Client: The target is a virulence factor domain-containing protein from a Chloroflexota bacterium: MTTYQMLTWHGIPTGVKAKDEHGEARQNLPIRFQAAVDAVATAVGHTETTAYLAGWQWSEPAERDGSAEEVARAVADELVAEYSPERIKALRHEIEQRLRVDADH

The starting antibody Fv is: VH: QVQLQQSGPGLVKPSQTLSLTCAISGDSVDSEDYSWNWIRQSPSRGLEWLGRIFYLLGEYNDYALSVKSRITINPDTSKNQFSLQLNSVTPEDTAVYYCARQTMDDGKYVDIWGQGTLVTVSS VL: DIQMTQSPSSLSASVGDRVTITCRASQTLNRKLAWYQQKPGKAPKLLIYAASSLYSGVPSRFSGSGSGTDFTLTISSLQPEDFATYYCQQSALQTTFGQGTKVEIK

Here is the predicted structure of the unmutated complex.
């Protein structure tokens, strides 16, 4: 049984790590995911170190059959398929709206 | 299982540097799953977070605005420790100082505290 | 930065009473709120994380609720060992603690 987590910035995934009894495997998502992070951070003014770092976290662990390497690759491929350019655009706008409502700090 | 053990002097003269060290057992200071924090507590001010270090996409420091000009937190991966340096101290820096482990997941909560070190800033 | 305001600053209650402590944040926290108990001379002890999740080993009489900016710690039936000071903590932007609530047993 393998556990996996996504590395996220305010919910935008950028990578996957998976762990089994033999070790850990990682899979980065394509650069367009990091580009989405950068676009939102710029749009809401979260480019200075403190605000930028606050957005990063690991997702809750989930379980899947397979080796750590197989699971990391499979989950990354599913994320790429799920997050079409249209879905990424919608996600960016949702996050921008949420973060602008909180920006009165 | 995981423990934080603090060390450092309990008396510091005004204008000098307060220096403390936190040794980690049962975990690694360069773990991407946690941040390593310094928090202080005085009778009049309660709990005050000072800053942290963490490894996520690189090594980063994050300092509270109130101390940012005076604070440095450094890891030592070879000794599995992290340190606090607070420059130019005054009596207002008198407090019990804690090192602490904080999660880097959805909750980002402190789950492990060091034993605490009373540091008195006095002539 | 995010300011945290606890209410009340102190309270007195009898064993068996239901005790409620509130914490208000200056902006939305997105579940990044924890509650701690501290007894004199000891480090704080985690009770509740992610606003409402009970930490392992913590008695079920402790519960957390709330969302957005308003959060509550409840002790359903106060016990003698619950005499302590309670702190909320936000971690949405850096980390900030509330000023504390001292609970005294009558």
């Amino acid at each position: 049984m393998t556990t996996y987590q996504m590395l996220t910035w305010h919910g935008i995934p950028t990578g996957v790590k998976a762990k089994d009894e033999h070790g850990e495997a990682r899979q980065n998502l394509p650069i367009r995911f990091q580009a989405a992070v950068d676009a939102v951070a710029t749009a809401v003014g979260h480019t200075e170190t403190t605000a930028y770092l606050a957005g990063w976290q690991w997702s809750e662990p989930a379980e899947r059959d397979g080796s750590a390497e197989e699971v990391a690759r499979a989950v990354a491929d599913e994320l790429v398929a799920e997050y079409s350019p249209e879905r990424i655009k919608a996600l960016r706008h949702e996050i921008e709206q949420r973060l602008r409502v909180d920006a009165d700090h | 299982q995981v423990q934080l053990q603090q060390s450092g002097p309990g008396l510091v003269k005004p204008s000098q540097t307060l220096s403390l060290t936190c040794a980690i057992s049962g975990d690694s200071v360069d773990s991407e799953d946690y941040s390593w924090n310094w928090i202080r507590q005085s009778p009049s001010r309660g709990l005050e977070w000072l800053g942290r270090i963490f490894y996520l996409l690189g090594e980063y420091n994050d300092y509270a605005l109130s101390v940012k000009s005076r604070i440095t937190i450094n890891p030592d991966t070879s000794k599995n420790q992290f340190s606090l340096q607070l420059n130019s101290v005054t009596p207002e820096d008198t407090a019990v100082y804690y090192c602490a482990r904080q999660t880097m997941d959805d909750g980002k909560y402190v789950d492990i505290w060091g034993q605490g070190t009373l540091v008195t800033v006095s002539s | 930065d995010i300011q945290m305001t606890q209410s009340p600053s102190s309270l007195s209650a009898s064993v068996g009473d239901r005790v409620t402590i509130t914490c208000r944040a200056s902006q939305t926290l997105n579940r990044k709120l924890a509650w701690y108990q501290q007894k004199p001379g000891k480090a704080p002890k985690l009770l509740i994380y992610a606003a409402s999740s009970l930490y392992s080993g913590v008695p079920s009489r402790f519960s957390g609720s709330g969302s957005g900016t308003d959060f509550t710690l409840t002790i359903s039936s106060l016990q003698p060992e619950d005499f302590a000071t309670y702190y909320c903590q936000q971690s949405a932007l850096q980390t900030t603690f509330g000023q504390g609530t001292k609970v005294e047993i009558k």

Consultant: All the structures are predictions, and every verdict on binding is computed from them rather than measured.

Client: Numbering each chain sequentially, with H: for heavy and L: for light, what does H: aspartate 33 to tryptophan do?

Consultant: Computed binding goes down sharply. H:Asp33, in CDR-H1, forms a salt bridge with the target's Lys17, and the variant has no reliable pose. A bulky, neutral ring cannot replace that charge pairing, which is a likely cause.

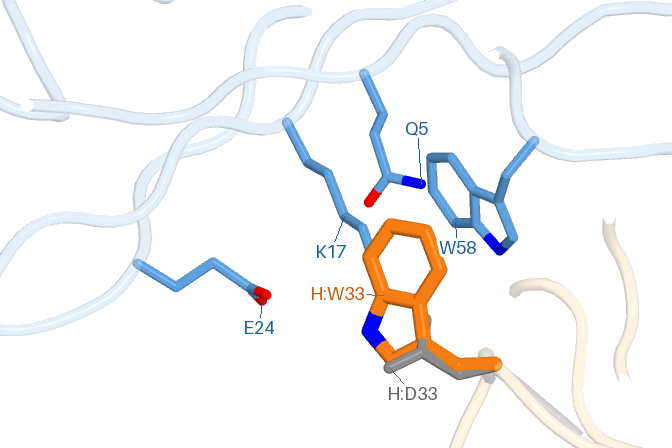
H: aspartate 33 to tryptophan is overlaid on the earlier pose near Lys17 and Trp58, with the old side chain gray, the new one orange and target residues blue. Here and below, any dashes link polar atoms that lie close in one sampled model; a bond that most other predictions lack is treated as absent in the text.

Client: And L: lysine 32 to leucine?

Consultant: That is far less likely to bind, by the model. L:Lys32, in CDR-L1, hydrogen-bonds to the target's Gln57. Leucine's side chain has no donor, which may be why the complex becomes uncertain.

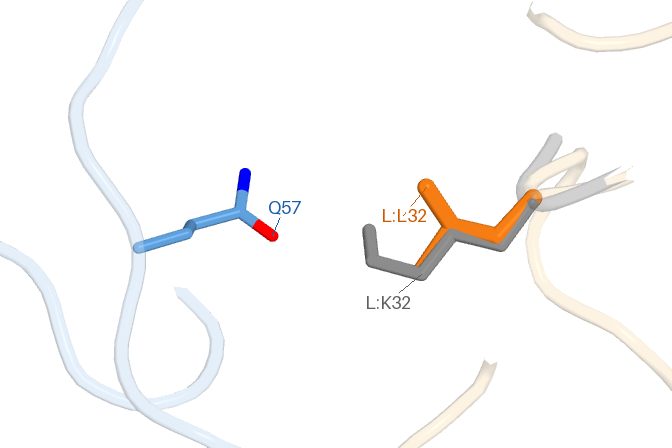
L: lysine 32 to leucine is overlaid on the earlier pose beside the target's Gln57.

Client: What about H: leucine 57 to proline with H: asparagine 61 to serine?

Consultant: The pair underperforms in silico. In CDR-H2, H:Leu57 rests against the target's Leu7 and Trp56, while H:Asn61 only grazes its Leu53. No dependable pose emerges. Proline could distort the loop, but the two changes cannot be separated.

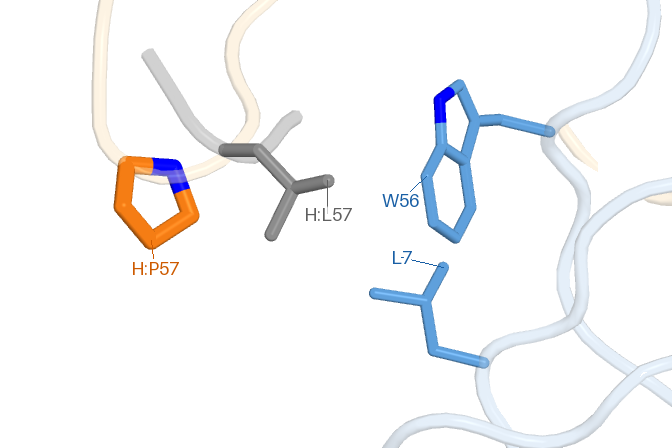
H: leucine 57 to proline is overlaid on the earlier pose near the target's Leu7 and Trp56.

Client: Suppose we combine H: aspartate 105 to glutamate and L: lysine 32 to isoleucine.

Consultant: Predicted binding is much weaker, with no trustworthy placement. H:Asp105, in CDR-H3, merely brushes the target's Gln57 and Trp58. Isoleucine, like leucine, removes the side-chain donor to Gln57, so the loss need not come from the glutamate.

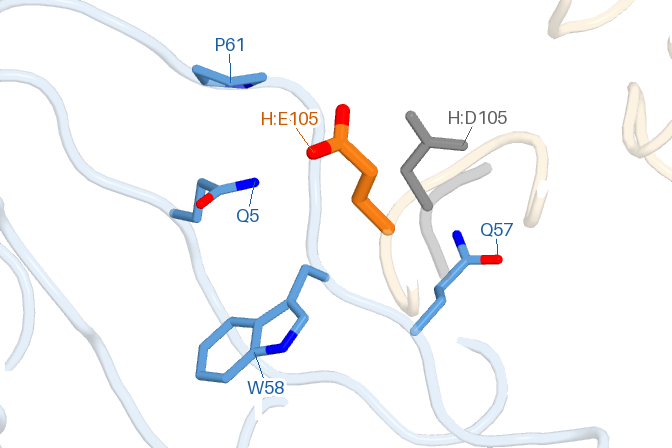
H: aspartate 105 to glutamate is shown with the target's Gln57 and Trp58.

Client: How do H: leucine 57 to glutamine and H: lysine 108 to aspartate fare?

Consultant: The predicted effect is strongly negative. H:Lys108, in CDR-H3, hydrogen-bonds to the backbone of the target's Ala54 and Trp56, and aspartate cannot donate to those carbonyls. Glutamine meanwhile makes a hydrophobic contact polar. Either could explain the unresolved pose.

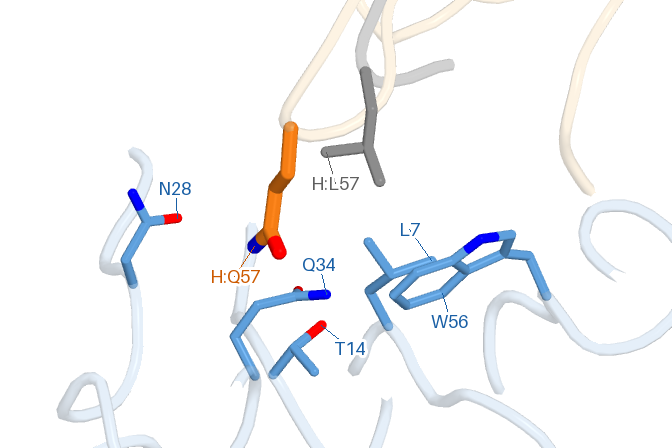
H: leucine 57 to glutamine is shown with the target's Leu7 and Trp56.

Client: What happens with H: aspartate 105 to threonine?

Consultant: Computed binding goes up, and this becomes the working design. Where aspartate made little contact, H:Thr105 packs against the target's Trp58 and hydrogen-bonds to its Glu60. Removing a negative charge near that glutamate plausibly helps too.

Elsewhere, H:Glu32 gains a salt bridge to the target's Lys17, H:Asp106 trades its hydrogen bond with Gln57 for a backbone one with Glu60, and L:Thr28 adds a backbone hydrogen bond with the target's Asp102.

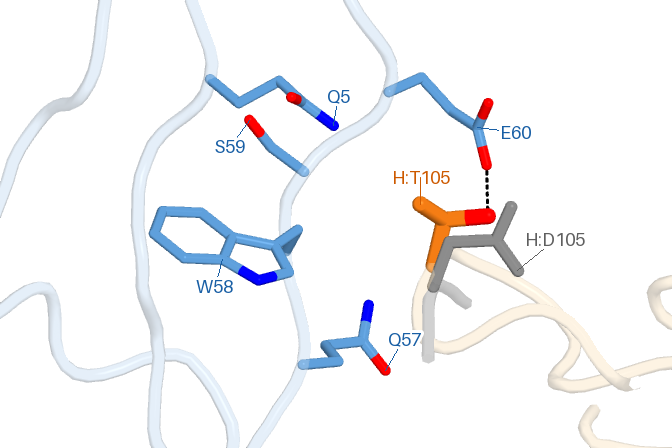
H: aspartate 105 to threonine is shown with the target's Trp58 and Glu60.

Client: From there, what about H: leucine 56 to valine plus H: tyrosine 60 to isoleucine?

Consultant: Predicted binding is weaker. H:Leu56, in CDR-H2, touches the target's Leu7, Trp56 and Trp58, whereas the shorter valine reaches only Trp56. H:Ile60 keeps the tyrosine's contact with the target's Leu53. Lost reach is a reasonable explanation, though neither change is tested alone.

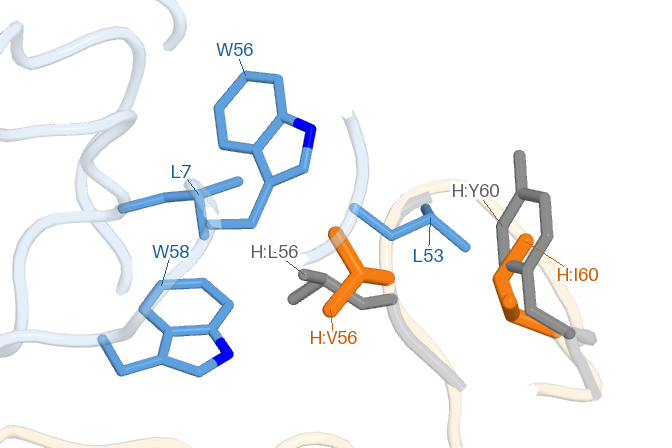
H: leucine 56 to valine and H: tyrosine 60 to isoleucine are shown with the target's Leu7, Leu53, Trp56 and Trp58.

Client: And H: leucine 57 to phenylalanine with L: lysine 32 to arginine?

Consultant: This variant outperforms the working design in silico and replaces it. H:Leu57 now touches just the target's Trp56, while phenylalanine also covers Leu7, which H:Leu56 relinquishes. L:Arg32 keeps the hydrogen bond to the target's Gln57 and adds one to its Ala54 backbone, as suits a branched group of donors. Either change, or both, may account for the gain.

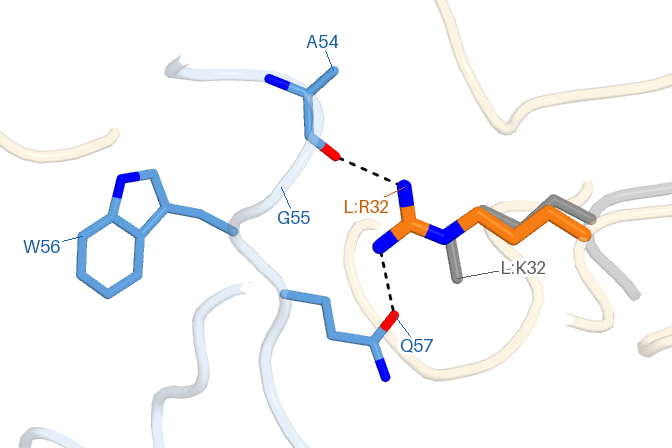
L: lysine 32 to arginine is shown with the target's Ala54 and Gln57.

Client: What does H: threonine 105 to phenylalanine do?

Consultant: It makes the antibody much less likely to bind, by the model, and no convincing pose remains. The ring cannot keep threonine's hydrogen bond to the target's Glu60, and may be too large beside its Trp58.

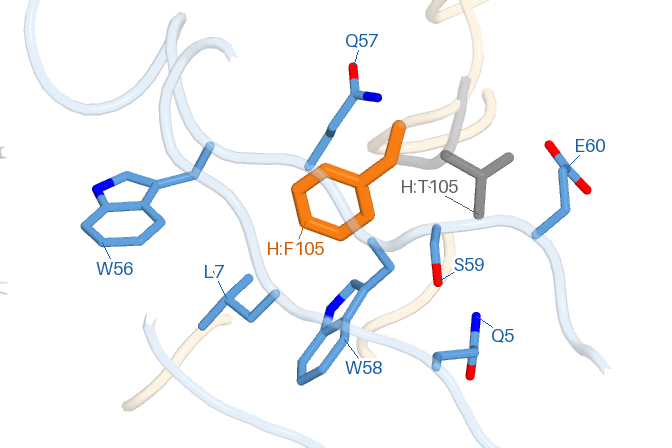
H: threonine 105 to phenylalanine is overlaid on the earlier pose near the target's Trp58 and Glu60.

Client: Take H: leucine 56 to proline together with H: threonine 105 to valine.

Consultant: Computed binding drops steeply, and the placement is unreliable. Valine has threonine's shape but no hydroxyl for the target's Glu60. Proline replaces a leucine lying against the target's Trp56 and Trp58 and constrains the backbone, so the hydroxyl's role is not isolated.

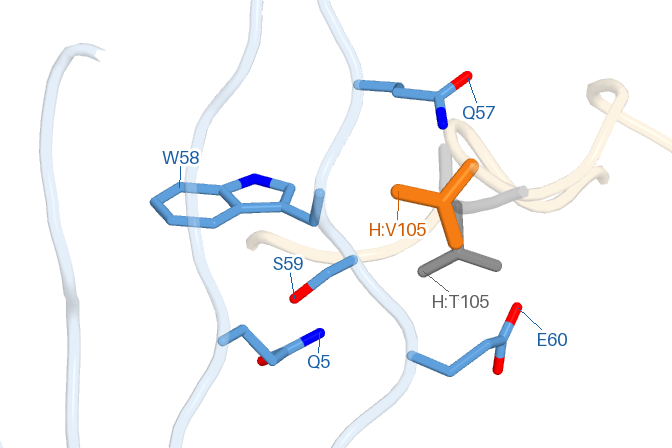
H: threonine 105 to valine is overlaid on the earlier pose near the target's Trp58 and Glu60.

Client: How about H: phenylalanine 57 to tryptophan and L: leucine 93 to tryptophan?

Consultant: Together they underperform badly in silico. H:Phe57 already fits against the target's Leu7 and Trp56, and L:Leu93, in CDR-L3, skims its helix at Thr50, Ala51 and Ala54. Either larger ring might crowd the interface, but without a credible pose that is conjecture.

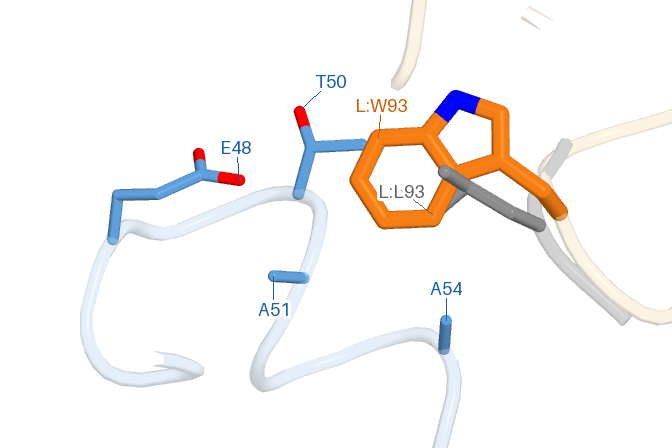
L: leucine 93 to tryptophan is shown with the target's Thr50, Ala51 and Ala54.

Client: What of H: threonine 105 to aspartate?

Consultant: The predicted effect is large and negative, with no settled pose. An acid replaces the hydroxyl bonded to the target's Glu60, so repulsion is plausible. Yet the starting design holds a pose with this same aspartate, so its cost may depend on the other changes now present.

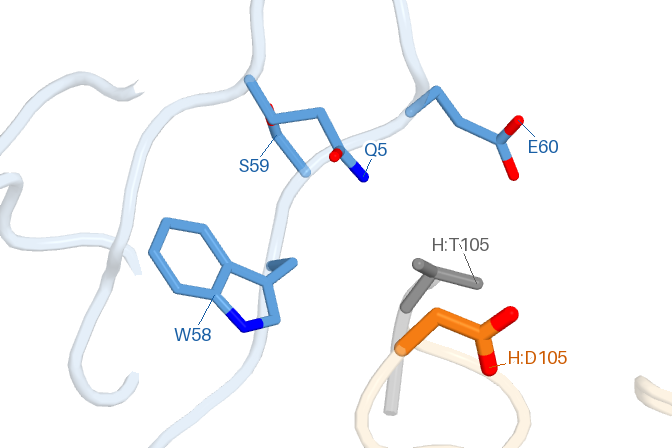
H: threonine 105 to aspartate is shown with the target's Trp58 and Glu60.

Client: And H: phenylalanine 57 to threonine with H: methionine 104 to tyrosine?

Consultant: Predicted binding is far weaker, and the arrangement is uncertain. Threonine offers less hydrophobic surface to the target's Leu7 and Trp56. H:Met104, in CDR-H3, bonds backbone to backbone with the target's Trp58. Tyrosine could do that too, so any harm from it is presumably indirect.

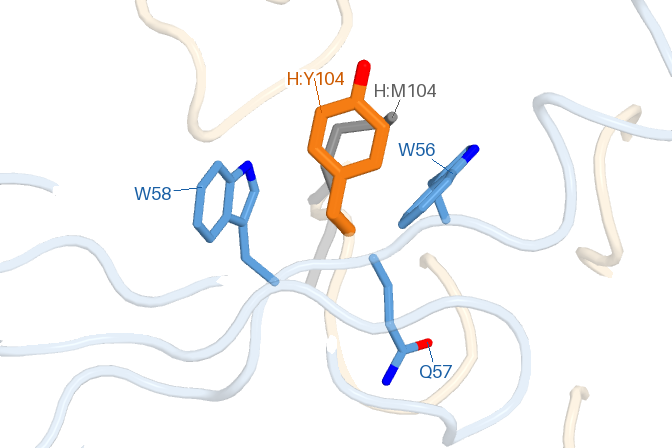
H: methionine 104 to tyrosine is overlaid on the earlier pose near the target's Trp56, Gln57 and Trp58.

Client: What follows from H: phenylalanine 54 to alanine?

Consultant: Computed binding goes down. This CDR-H2 ring lies against the target's Leu53, while alanine makes no stable contact. Its neighbours shift: H:Leu56 picks up the target's Leu7 and Gln57, and H:Phe57 swaps Leu7 for Tyr52. L:Asn30 also loses the target's Arg98. The rearrangement apparently cannot make up for the missing ring.

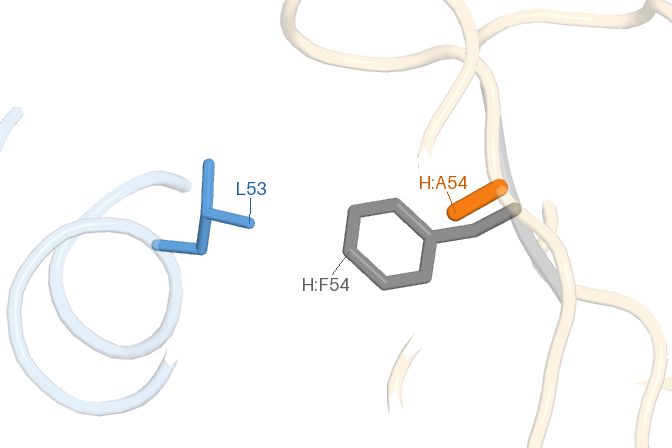
H: phenylalanine 54 to alanine is shown with the target's Leu53.

Client: And H: phenylalanine 57 to isoleucine?

Consultant: By the model, it is less likely to bind. Isoleucine keeps the target's Trp56 but touches Leu53 instead of Leu7. H:Leu56 takes over Leu7 and H:Asp106 meets the target's Glu60, while H:Lys108 stops packing against Gln57. Since this change stands alone, it suggests that the flat ring fits better than a branched chain.

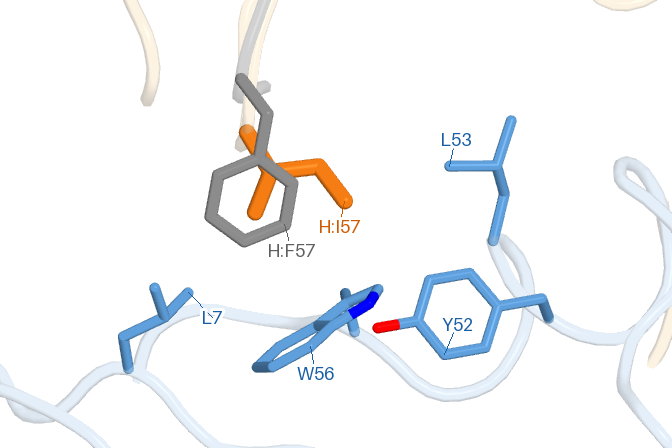
H: phenylalanine 57 to isoleucine is shown with the target's Leu7, Leu53 and Trp56.

Client: Consider H: aspartate 33 to arginine with H: threonine 105 to tryptophan.

Consultant: The predicted effect is severely negative, leaving no firm pose. Arginine sets a positive charge where aspartate paired with the target's Lys17, and tryptophan puts bulk where a small hydroxyl met its Glu60. Both positions also suffer from single aromatic changes, so either could be responsible.

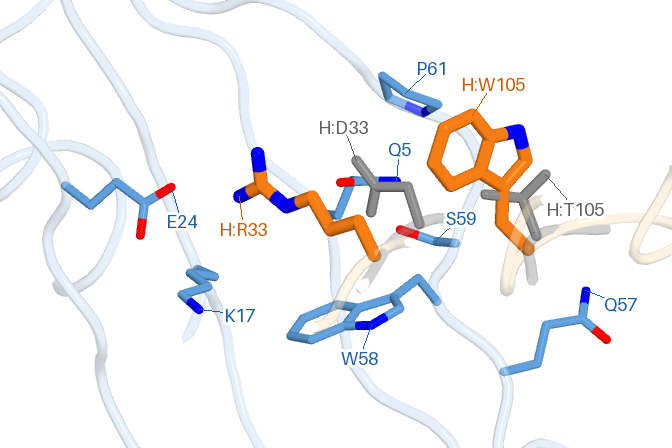
H: aspartate 33 to arginine and H: threonine 105 to tryptophan are shown with the target's Lys17, Gln57 and Trp58.

Client: What about H: glutamate 32 to aspartate and L: glutamine 94 to arginine?

Consultant: Predicted binding is stronger, making this the working design. H:Glu32, in CDR-H1, currently forms a salt bridge only with the target's Arg26, whereas aspartate engages both Arg26 and Lys17. The packing and backbone hydrogen bond with the target's Trp58 remain.

L:Arg94, in CDR-L3, touches the target's Thr50 as glutamine does. L:Thr28 gains packing with the target's Asp102, and L:Asn30 loses Arg98. The shorter acid may sit better between the basic residues, but its contribution is not isolated.

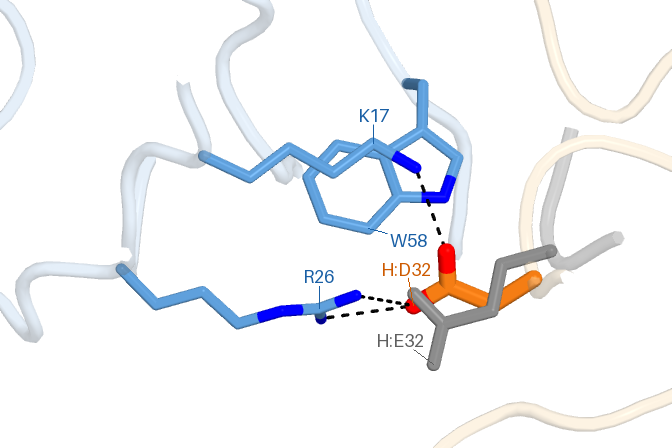
H: glutamate 32 to aspartate is shown with the target's Lys17, Arg26 and Trp58.

Client: And H: aspartate 32 to serine with H: leucine 56 to isoleucine?

Consultant: That combination underperforms in silico. Serine keeps the contacts with the target's Trp58, but the salt bridges to Lys17 and Arg26 become ordinary hydrogen bonds. H:Ile56 adds the target's Leu7 to Trp56, while H:Tyr60 loses its contact with Thr49. The missing charge is a likely cause, though isoleucine may contribute.

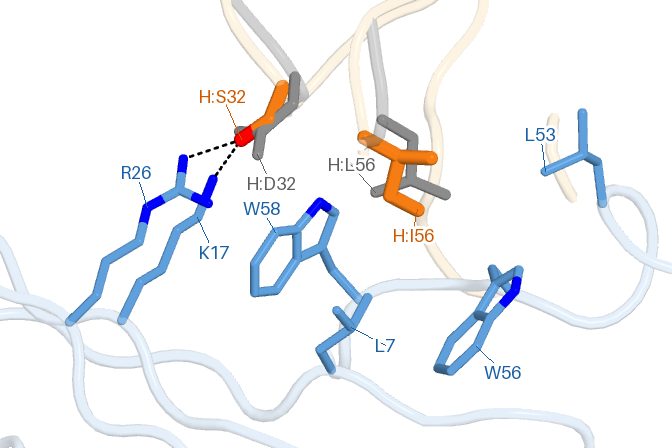
H: aspartate 32 to serine and H: leucine 56 to isoleucine are shown with the target's Leu7, Lys17, Arg26 and Trp56.

Client: Which design comes out best overall?

Consultant: The one carrying H:Asp32, H:Phe57, H:Thr105, L:Arg32 and L:Arg94. Its predicted binding is far stronger than the starting design's, and its interface is modelled with confidence.

Its sequence is: VH: QVQLQQSGPGLVKPSQTLSLTCAISGDSVDSDDYSWNWIRQSPSRGLEWLGRIFYLFGEYNDYALSVKSRITINPDTSKNQFSLQLNSVTPEDTAVYYCARQTMTDGKYVDIWGQGTLVTVSS VL: DIQMTQSPSSLSASVGDRVTITCRASQTLNRRLAWYQQKPGKAPKLLIYAASSLYSGVPSRFSGSGSGTDFTLTISSLQPEDFATYYCQQSALRTTFGQGTKVEIK

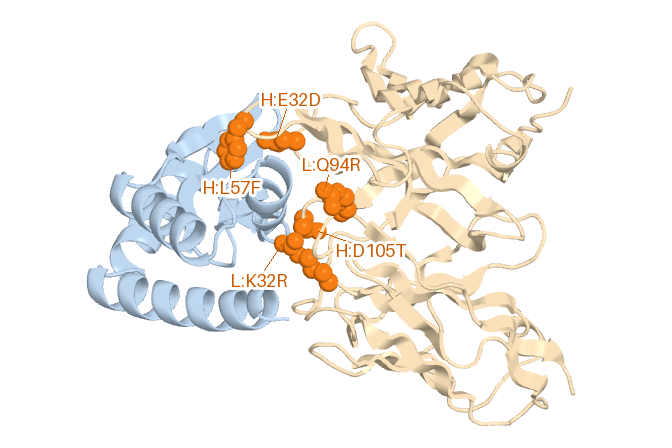
The final complex is shown with the target pale blue, the binder pale orange and side chains that differ from the start as orange spheres.

Client: What does this target want from a binder?

Consultant: The predictions favor acids at H:32 and H:33, facing the target's basic strand residues Lys17, Lys19 and Arg26. They favor hydrophobic cover for its Leu7, Leu53 and Trp56, supplied by H:Phe54, H:Leu56, H:Phe57 and H:Tyr60.

Along the target's strand at Trp58, the best design pairs backbones through H:Met104, and a small hydroxyl at H:105 reaches Glu60. Long, positive donors at H:108 and L:32 serve the target's Ala54, Trp56 and Gln57, with L:Thr28 and L:Arg94 adding contacts to its Asp102 and Thr50.

The predictions disfavor losing the CDR-H1 acids, putting hydrophobic residues at L:32, placing an acid or a large ring at H:105, and shrinking the CDR-H2 phenylalanines. Prolines in CDR-H2 also look risky, though they appear only alongside other changes.